Mutating a nanobody against a Hyphomicrobium GFA family protein

The starting design is a 115-residue nanobody that sits against strands and loops of a GFA family protein from an unclassified Hyphomicrobium, using its framework and all three CDR loops.

Target sequence: MADAFASGGCLCGEVTFTAAAPPIVMSQCHCTDCQRVSGGGHLSVARFKRDDIAIKGQPKTHAIRADSGNVITRHFCPTCGSRLFSETTGRPGIIGVMAGAFDDNSWFQPEMIIFKRSQPLWDITTCDVPGYQTLPPPI

Starting nanobody: QVQLQESGGGLVQPGGSLRLSCAASGSISRLNMMGWYRQPPGKQREWVATITRSGRLIYADSVKGRFAISRDNAKNTVYLQMNDLKPEDTAVYYCNALHLGISSWGQGTQVTVSS

In silico complex, binder last:
């Protein structure tokens, strides 16, 4: 039987997923696209190796070209609208999973907060992790 | 990047116990996650257990109740206590540390469970 680090799905249950291993990175992003996508002041994302995420059901996608030239594909439940996954051509083989989509997300601890220059004043975050005005330096 | 070195592997009979250690070259108290993976013969590496920065412990279903992960920040060491070992636990066990999107791995230690 396959072991799972975590599981989750959309609000209505039609799209579900499991993660076979822990995330590679966990972050919060305040860029204006992330604000629009989340409906709040930031997006909280755990990123995994794509091969560690097994999806059941048929999420719908929407792709957009970012200013970097990369294509960002966002996945959501077509029935209930829940935002679930994101992928970018800039990080091949990596899938982002919305922290709120997990059945138990108590393990989620952002390692960094990015695009703080766009953080709304009403969206107060308190963490003792690195914060960046835009992106962290390349690794 | 932290350097990791596993130790404590060996040959053990079914039902036996082993304790693995993972010594880190630097402070582990600020690392986001540390944990153990294993690679059984002829199979891909699979996740076993995780300890988060805050001390939350998370286990794969196949080892829950038999394995216990712990850490000693003063010694910069993470442990995996493995009890009630079964032949299917045979694998090379790897220590892993994740911090700021960087994943560090040890060289592995062999655990063999056979009668």

Numbering is sequential along each chain, with no antibody scheme. The binder's M33, W47, I58 and L98 cover a largely nonpolar target surface that includes F5, P22, P23, I24, M26 and W107. Its N32 and L100 meet target E111, while its R56 forms a salt bridge with target D104. All structures and binding outcomes here are computer predictions, not measurements. Each round mutates the template, meaning the best design so far.

Q: Round 1 tries N32D in CDR1, where the asparagine rests against target E111. Is binding better, worse or the same?

A: Far worse, by prediction, so the template stays. The model cannot place this variant reliably, but repulsion between the aspartate and E111 is a plausible cause.

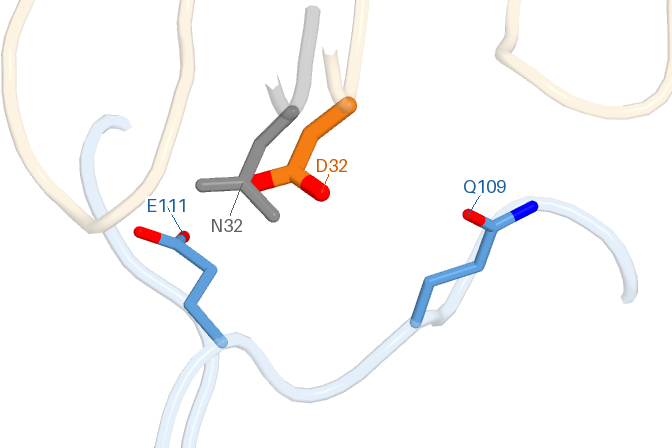
N32D near target Q109 and E111, with the old side chain gray, the new one orange and target residues blue. Throughout, dashed lines are the polar contacts of just the one model drawn; a bond that most other predictions lack is treated as absent in the text.

Q: Round 2 makes S103E at a CDR3 serine with no stable target contact. If I order it, should I expect better or worse binding?

A: Better; predicted binding improves, and this becomes the template. E103 forms a salt bridge with target K49, the likely source of the gain. Elsewhere, binder T50 gains contact with target P22, while binder L100 leaves target P130 and binder G101 loses its backbone hydrogen bond to target E111.

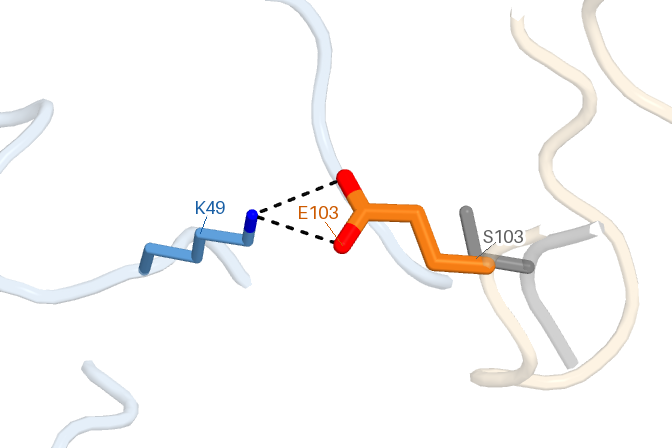
S103E with target K49.

Q: Round 3 tries R56I in CDR2. The arginine pairs with target D104, hydrogen-bonds to S106 and lies against S106 and W107. Would I regret ordering it?

A: No, predicted binding improves, and R56I joins the template. The isoleucine only grazes S106 and W107, so contacts alone do not explain the gain. Perhaps arginine's polar bonds fail to repay the cost of immobilizing and desolvating it.

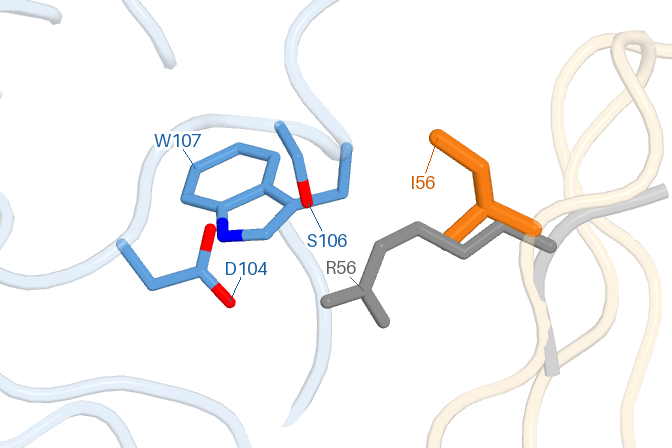
R56I with target D104, S106 and W107.

Q: In round 4, N32R replaces an asparagine that touches and hydrogen-bonds to target E111. How does it compare with the template?

A: It is predicted to bind worse and is dropped. The arginine lies along target Q109 and E111 and hydrogen-bonds to the P110 backbone, but makes no salt bridge. It may be too bulky here.

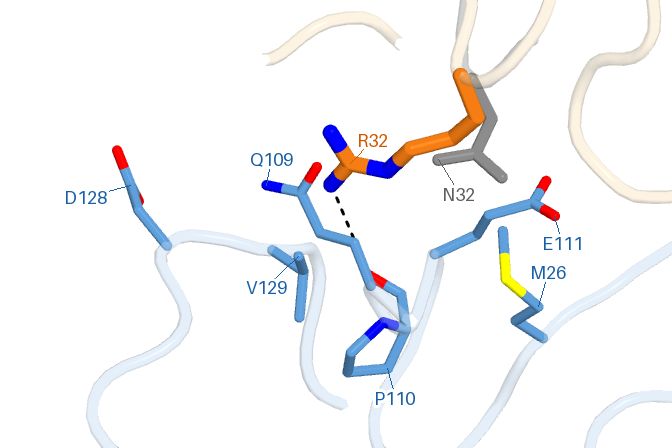
N32R with target M26, Q109, P110, E111, D128 and V129.

Q: Round 5 is R53K/L98I. R53 in CDR2 brushes target Q109 and P110, and L98 in CDR3 rests on target I24. Does the pair help or hurt?

A: It helps predicted binding, and both mutations enter the template. K53 brushes only Q109, and I98 still rests on I24. These contacts offer no clear explanation, and neither mutation can be credited alone.

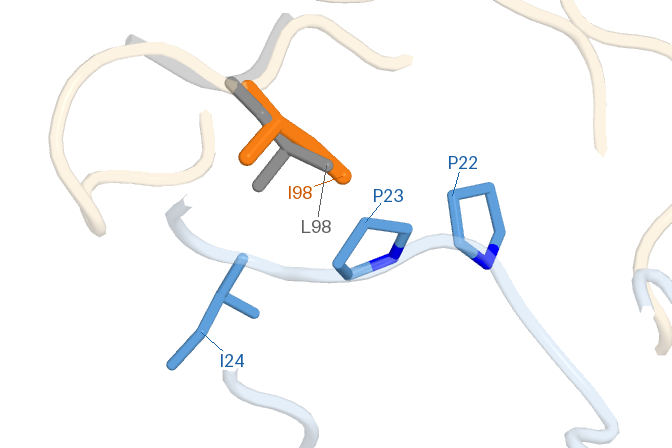
L98I with target P22, P23 and I24.

Q: Round 6 tries M33F in CDR1, where methionine nestles against target P22, P23 and M26. Is that an order I would regret?

A: Not really; predicted binding is about the same, and the template keeps M33. Phenylalanine meets the same residues, suggesting that either hydrophobic side chain serves.

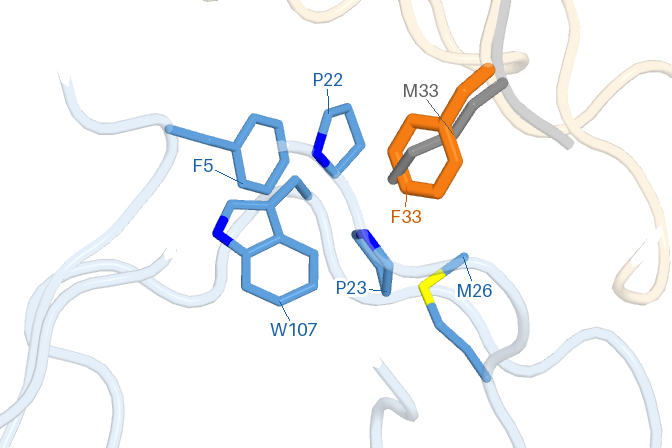
M33F with target F5, P22, P23, M26 and W107.

Q: Round 7 combines M33F/I56L. M33 touches target P22, P23 and M26, and I56 touches target S106. Better, worse or the same?

A: About the same in the model, so neither is kept. F33 preserves the methionine's contacts, and L56 reaches target W107 as well as S106, apparently to no advantage.

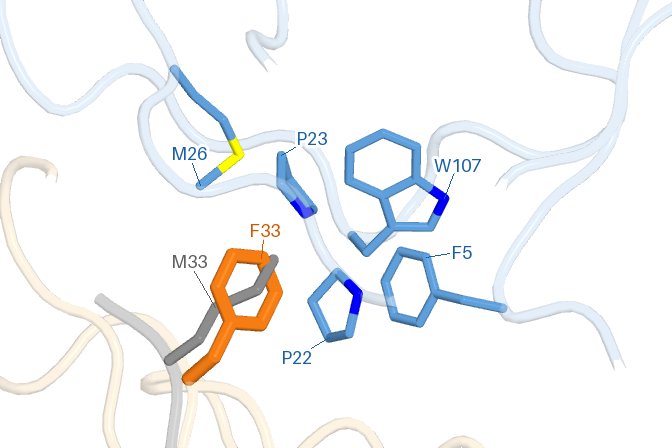
M33F, from M33F/I56L, with target F5, P22, P23, M26 and W107.

Q: Round 8 offers N32A/M33F, changing the neighbors that touch target E111 and the P22, P23 and M26 patch, respectively. Should I expect binding to rise or fall?

A: Neither; it is predicted to stay about level, and the template stands. A32 still touches E111, and F33 covers the same patch. Since M33F alone is neutral, the asparagine's amide seems dispensable.

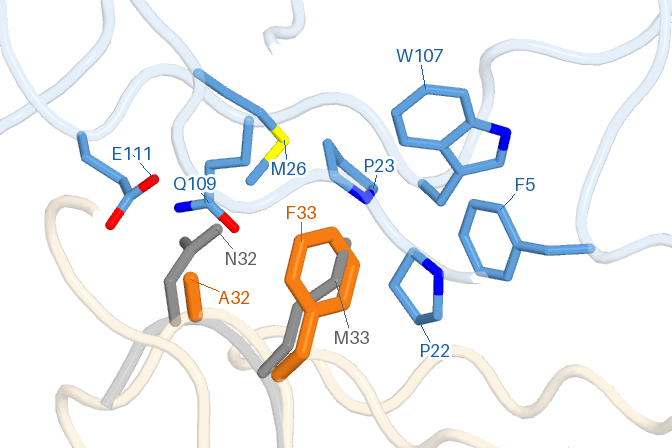
N32A/M33F with target F5, P22, P23, M26, W107, Q109 and E111.

Q: Round 9 makes N32V at the asparagine beside target E111. Would I be sorry to order it?

A: Probably; predicted binding gets worse, so N32 stays. Valine touches target M26, Q109 and E111, but binder M33 loses target P22 and binder I56 loses target S106. Branching close to the backbone may shift how the binder sits.

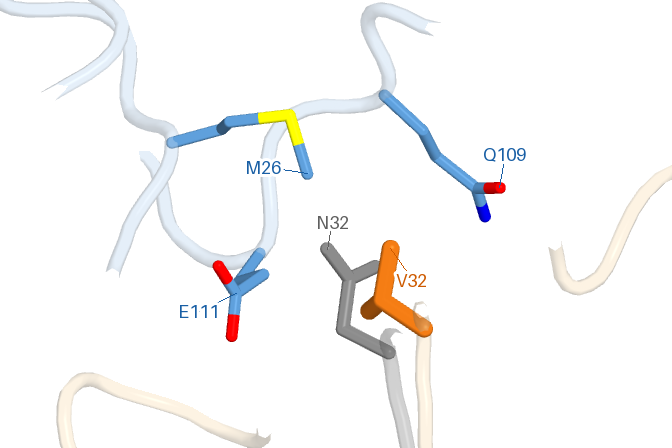
N32V with target M26, Q109 and E111.

Q: Round 10 tries H99R at a CDR3 histidine that just skims target E111. Is it better than the template, worse or the same?

A: About the same by prediction, and it is not kept. Despite its complementary charge, arginine also only skims E111, which may be why it adds nothing. Binder I56 picks up contact with target W107.

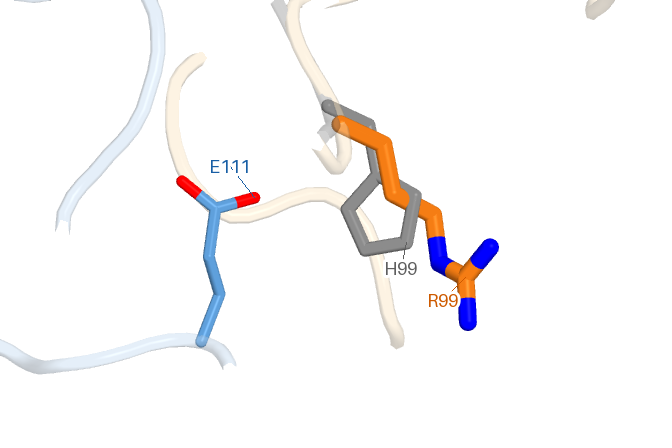
H99R with target E111.

Q: I am weighing L31Y for round 11, at a CDR1 leucine with no lasting target contact. Does it bind better or worse?

A: Neither; computed binding hardly moves, and L31 remains. Tyrosine finds no steady partner either, so this position appears to lie outside the interface.

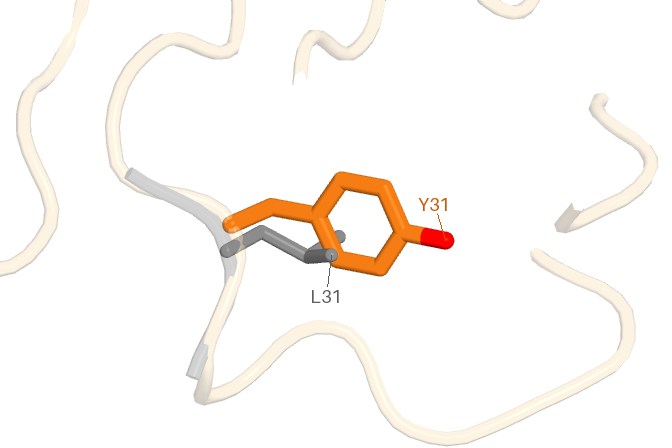
L31Y, with no target residue close enough to draw.

Q: Round 12 tests I56L alone, where isoleucine leans on target S106. Would I regret this one?

A: Not really; expected binding is essentially unchanged, as is the template. Leucine leans on target W107 instead, and binder T50 loses target F5. The site seems to accept either aliphatic shape.

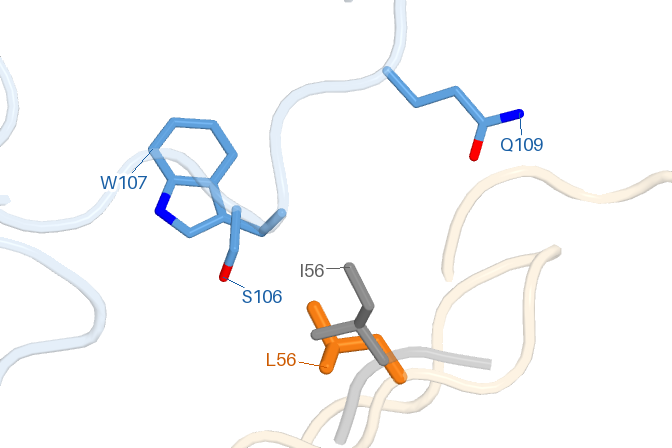
I56L with target S106, W107 and Q109.

Q: In round 13, I58V shortens a CDR2 side chain lying against target F5 and W107. Is binding better, worse or the same?

A: About the same in the prediction, and I58 stays. Valine keeps F5 but loses W107, while binder I56 moves from target S106 to W107, possibly compensating.

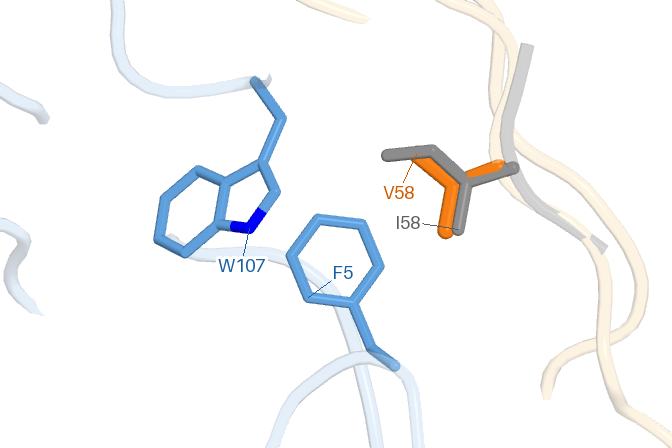
I58V with target F5 and W107.

Q: Round 14 makes S54N at a CDR2 serine in faint contact with target Q109. Would ordering it get me tighter or weaker binding?

A: Neither; modelled binding is similar, and S54 stays. Asparagine hydrogen-bonds to Q109, while binder I56 loses target S106. The new bond may do little more than replace one with water.

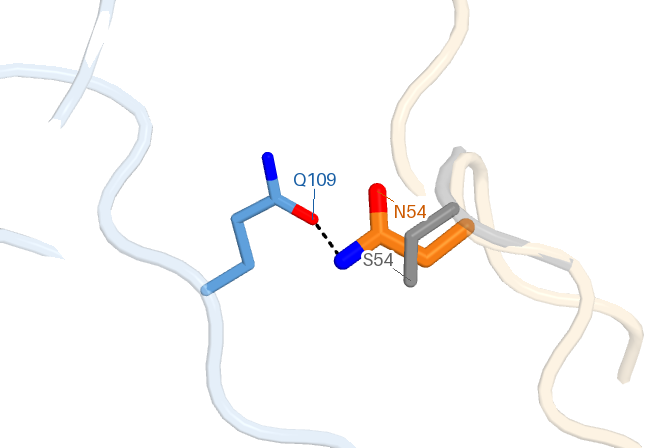
S54N with target Q109.

Q: Round 15 tries E103D, shortening the glutamate that pairs with target K49. Is it something I would regret?

A: Probably; predicted binding drops, and the template keeps E103. Aspartate still forms the salt bridge, so the contacts do not explain the loss. Glutamate's longer reach may allow better geometry.

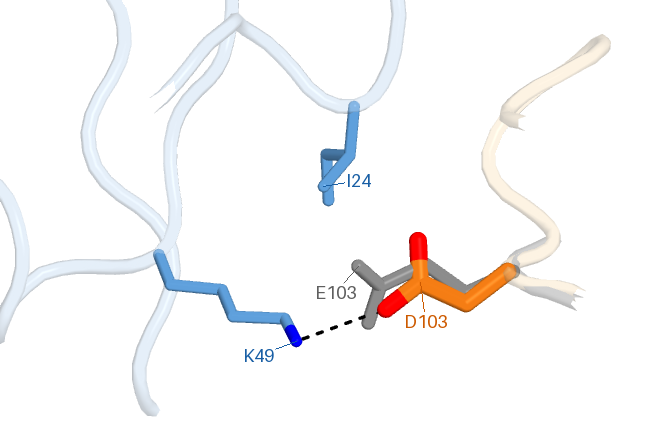
E103D with target I24 and K49.

Q: In round 16, I56R restores the original arginine where isoleucine touches target S106. Better, worse or the same?

A: Worse by prediction, so I56 stays. Arginine hydrogen-bonds to S106 and lies against S106 and W107, this time without a bridge to target D104. Together with rounds 3 and 12, this suggests that the site prefers an uncharged aliphatic residue.

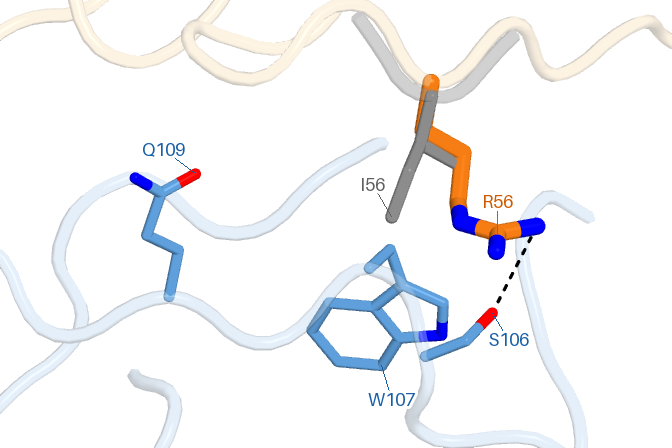
I56R with target S106, W107 and Q109.

Q: Round 17 makes I98R at the CDR3 isoleucine resting on target I24. If I order it, does binding improve or drop?

A: Neither; the prediction is about the same, and I98 stays. Arginine keeps the I24 contact and hydrogen-bonds to the backbone of target P22 and P23, but sits near the like charge of target K49. Binder I56 loses target S106, and binder G101 loses its backbone bond with I24. Gains and losses plausibly cancel.

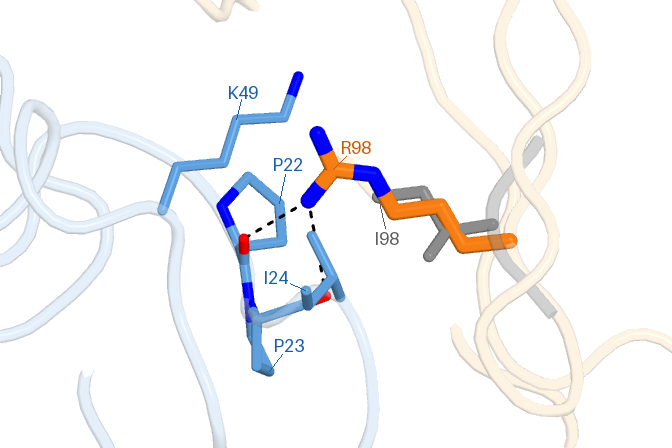
I98R with target P22, P23, I24 and K49.

The best design is the template from round 5, R53K/R56I/L98I/S103E. It is predicted to bind far better than the start, with a confidently modelled interface.

Final nanobody: QVQLQESGGGLVQPGGSLRLSCAASGSISRLNMMGWYRQPPGKQREWVATITKSGILIYADSVKGRFAISRDNAKNTVYLQMNDLKPEDTAVYYCNAIHLGIESWGQGTQVTVSS

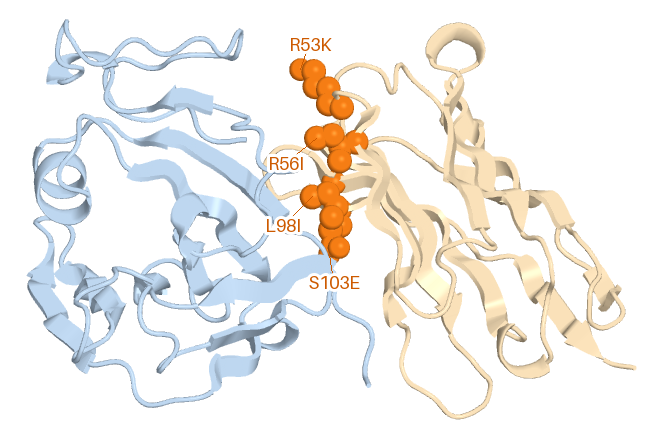
The final complex, with the target pale blue, the binder pale orange and side chains that differ from the start as orange spheres.

The predictions favor a binder that covers the target's nonpolar patch around F5, A21 to I24, M26 and W107. Binder M33, Y37, W47, T50, I58 and I98 do this, with phenylalanine tolerated at 33, valine at 58 and arginine at 98. Around them, binder S62 hydrogen-bonds to target D3, and binder L100, G101 and I102 meet target E111, I24 and I139, respectively, though no round tests these positions.

They also favor glutamate at binder position 103 to pair with target K49, isoleucine or leucine at 56, and a small neutral residue such as asparagine at 32. K53 and I98 are supported as a pair. The choices to avoid are aspartate above all at 32, arginine or valine there too, arginine at 56 and aspartate at 103. An extra hydrogen bond or contact is not by itself a sign of better predicted binding.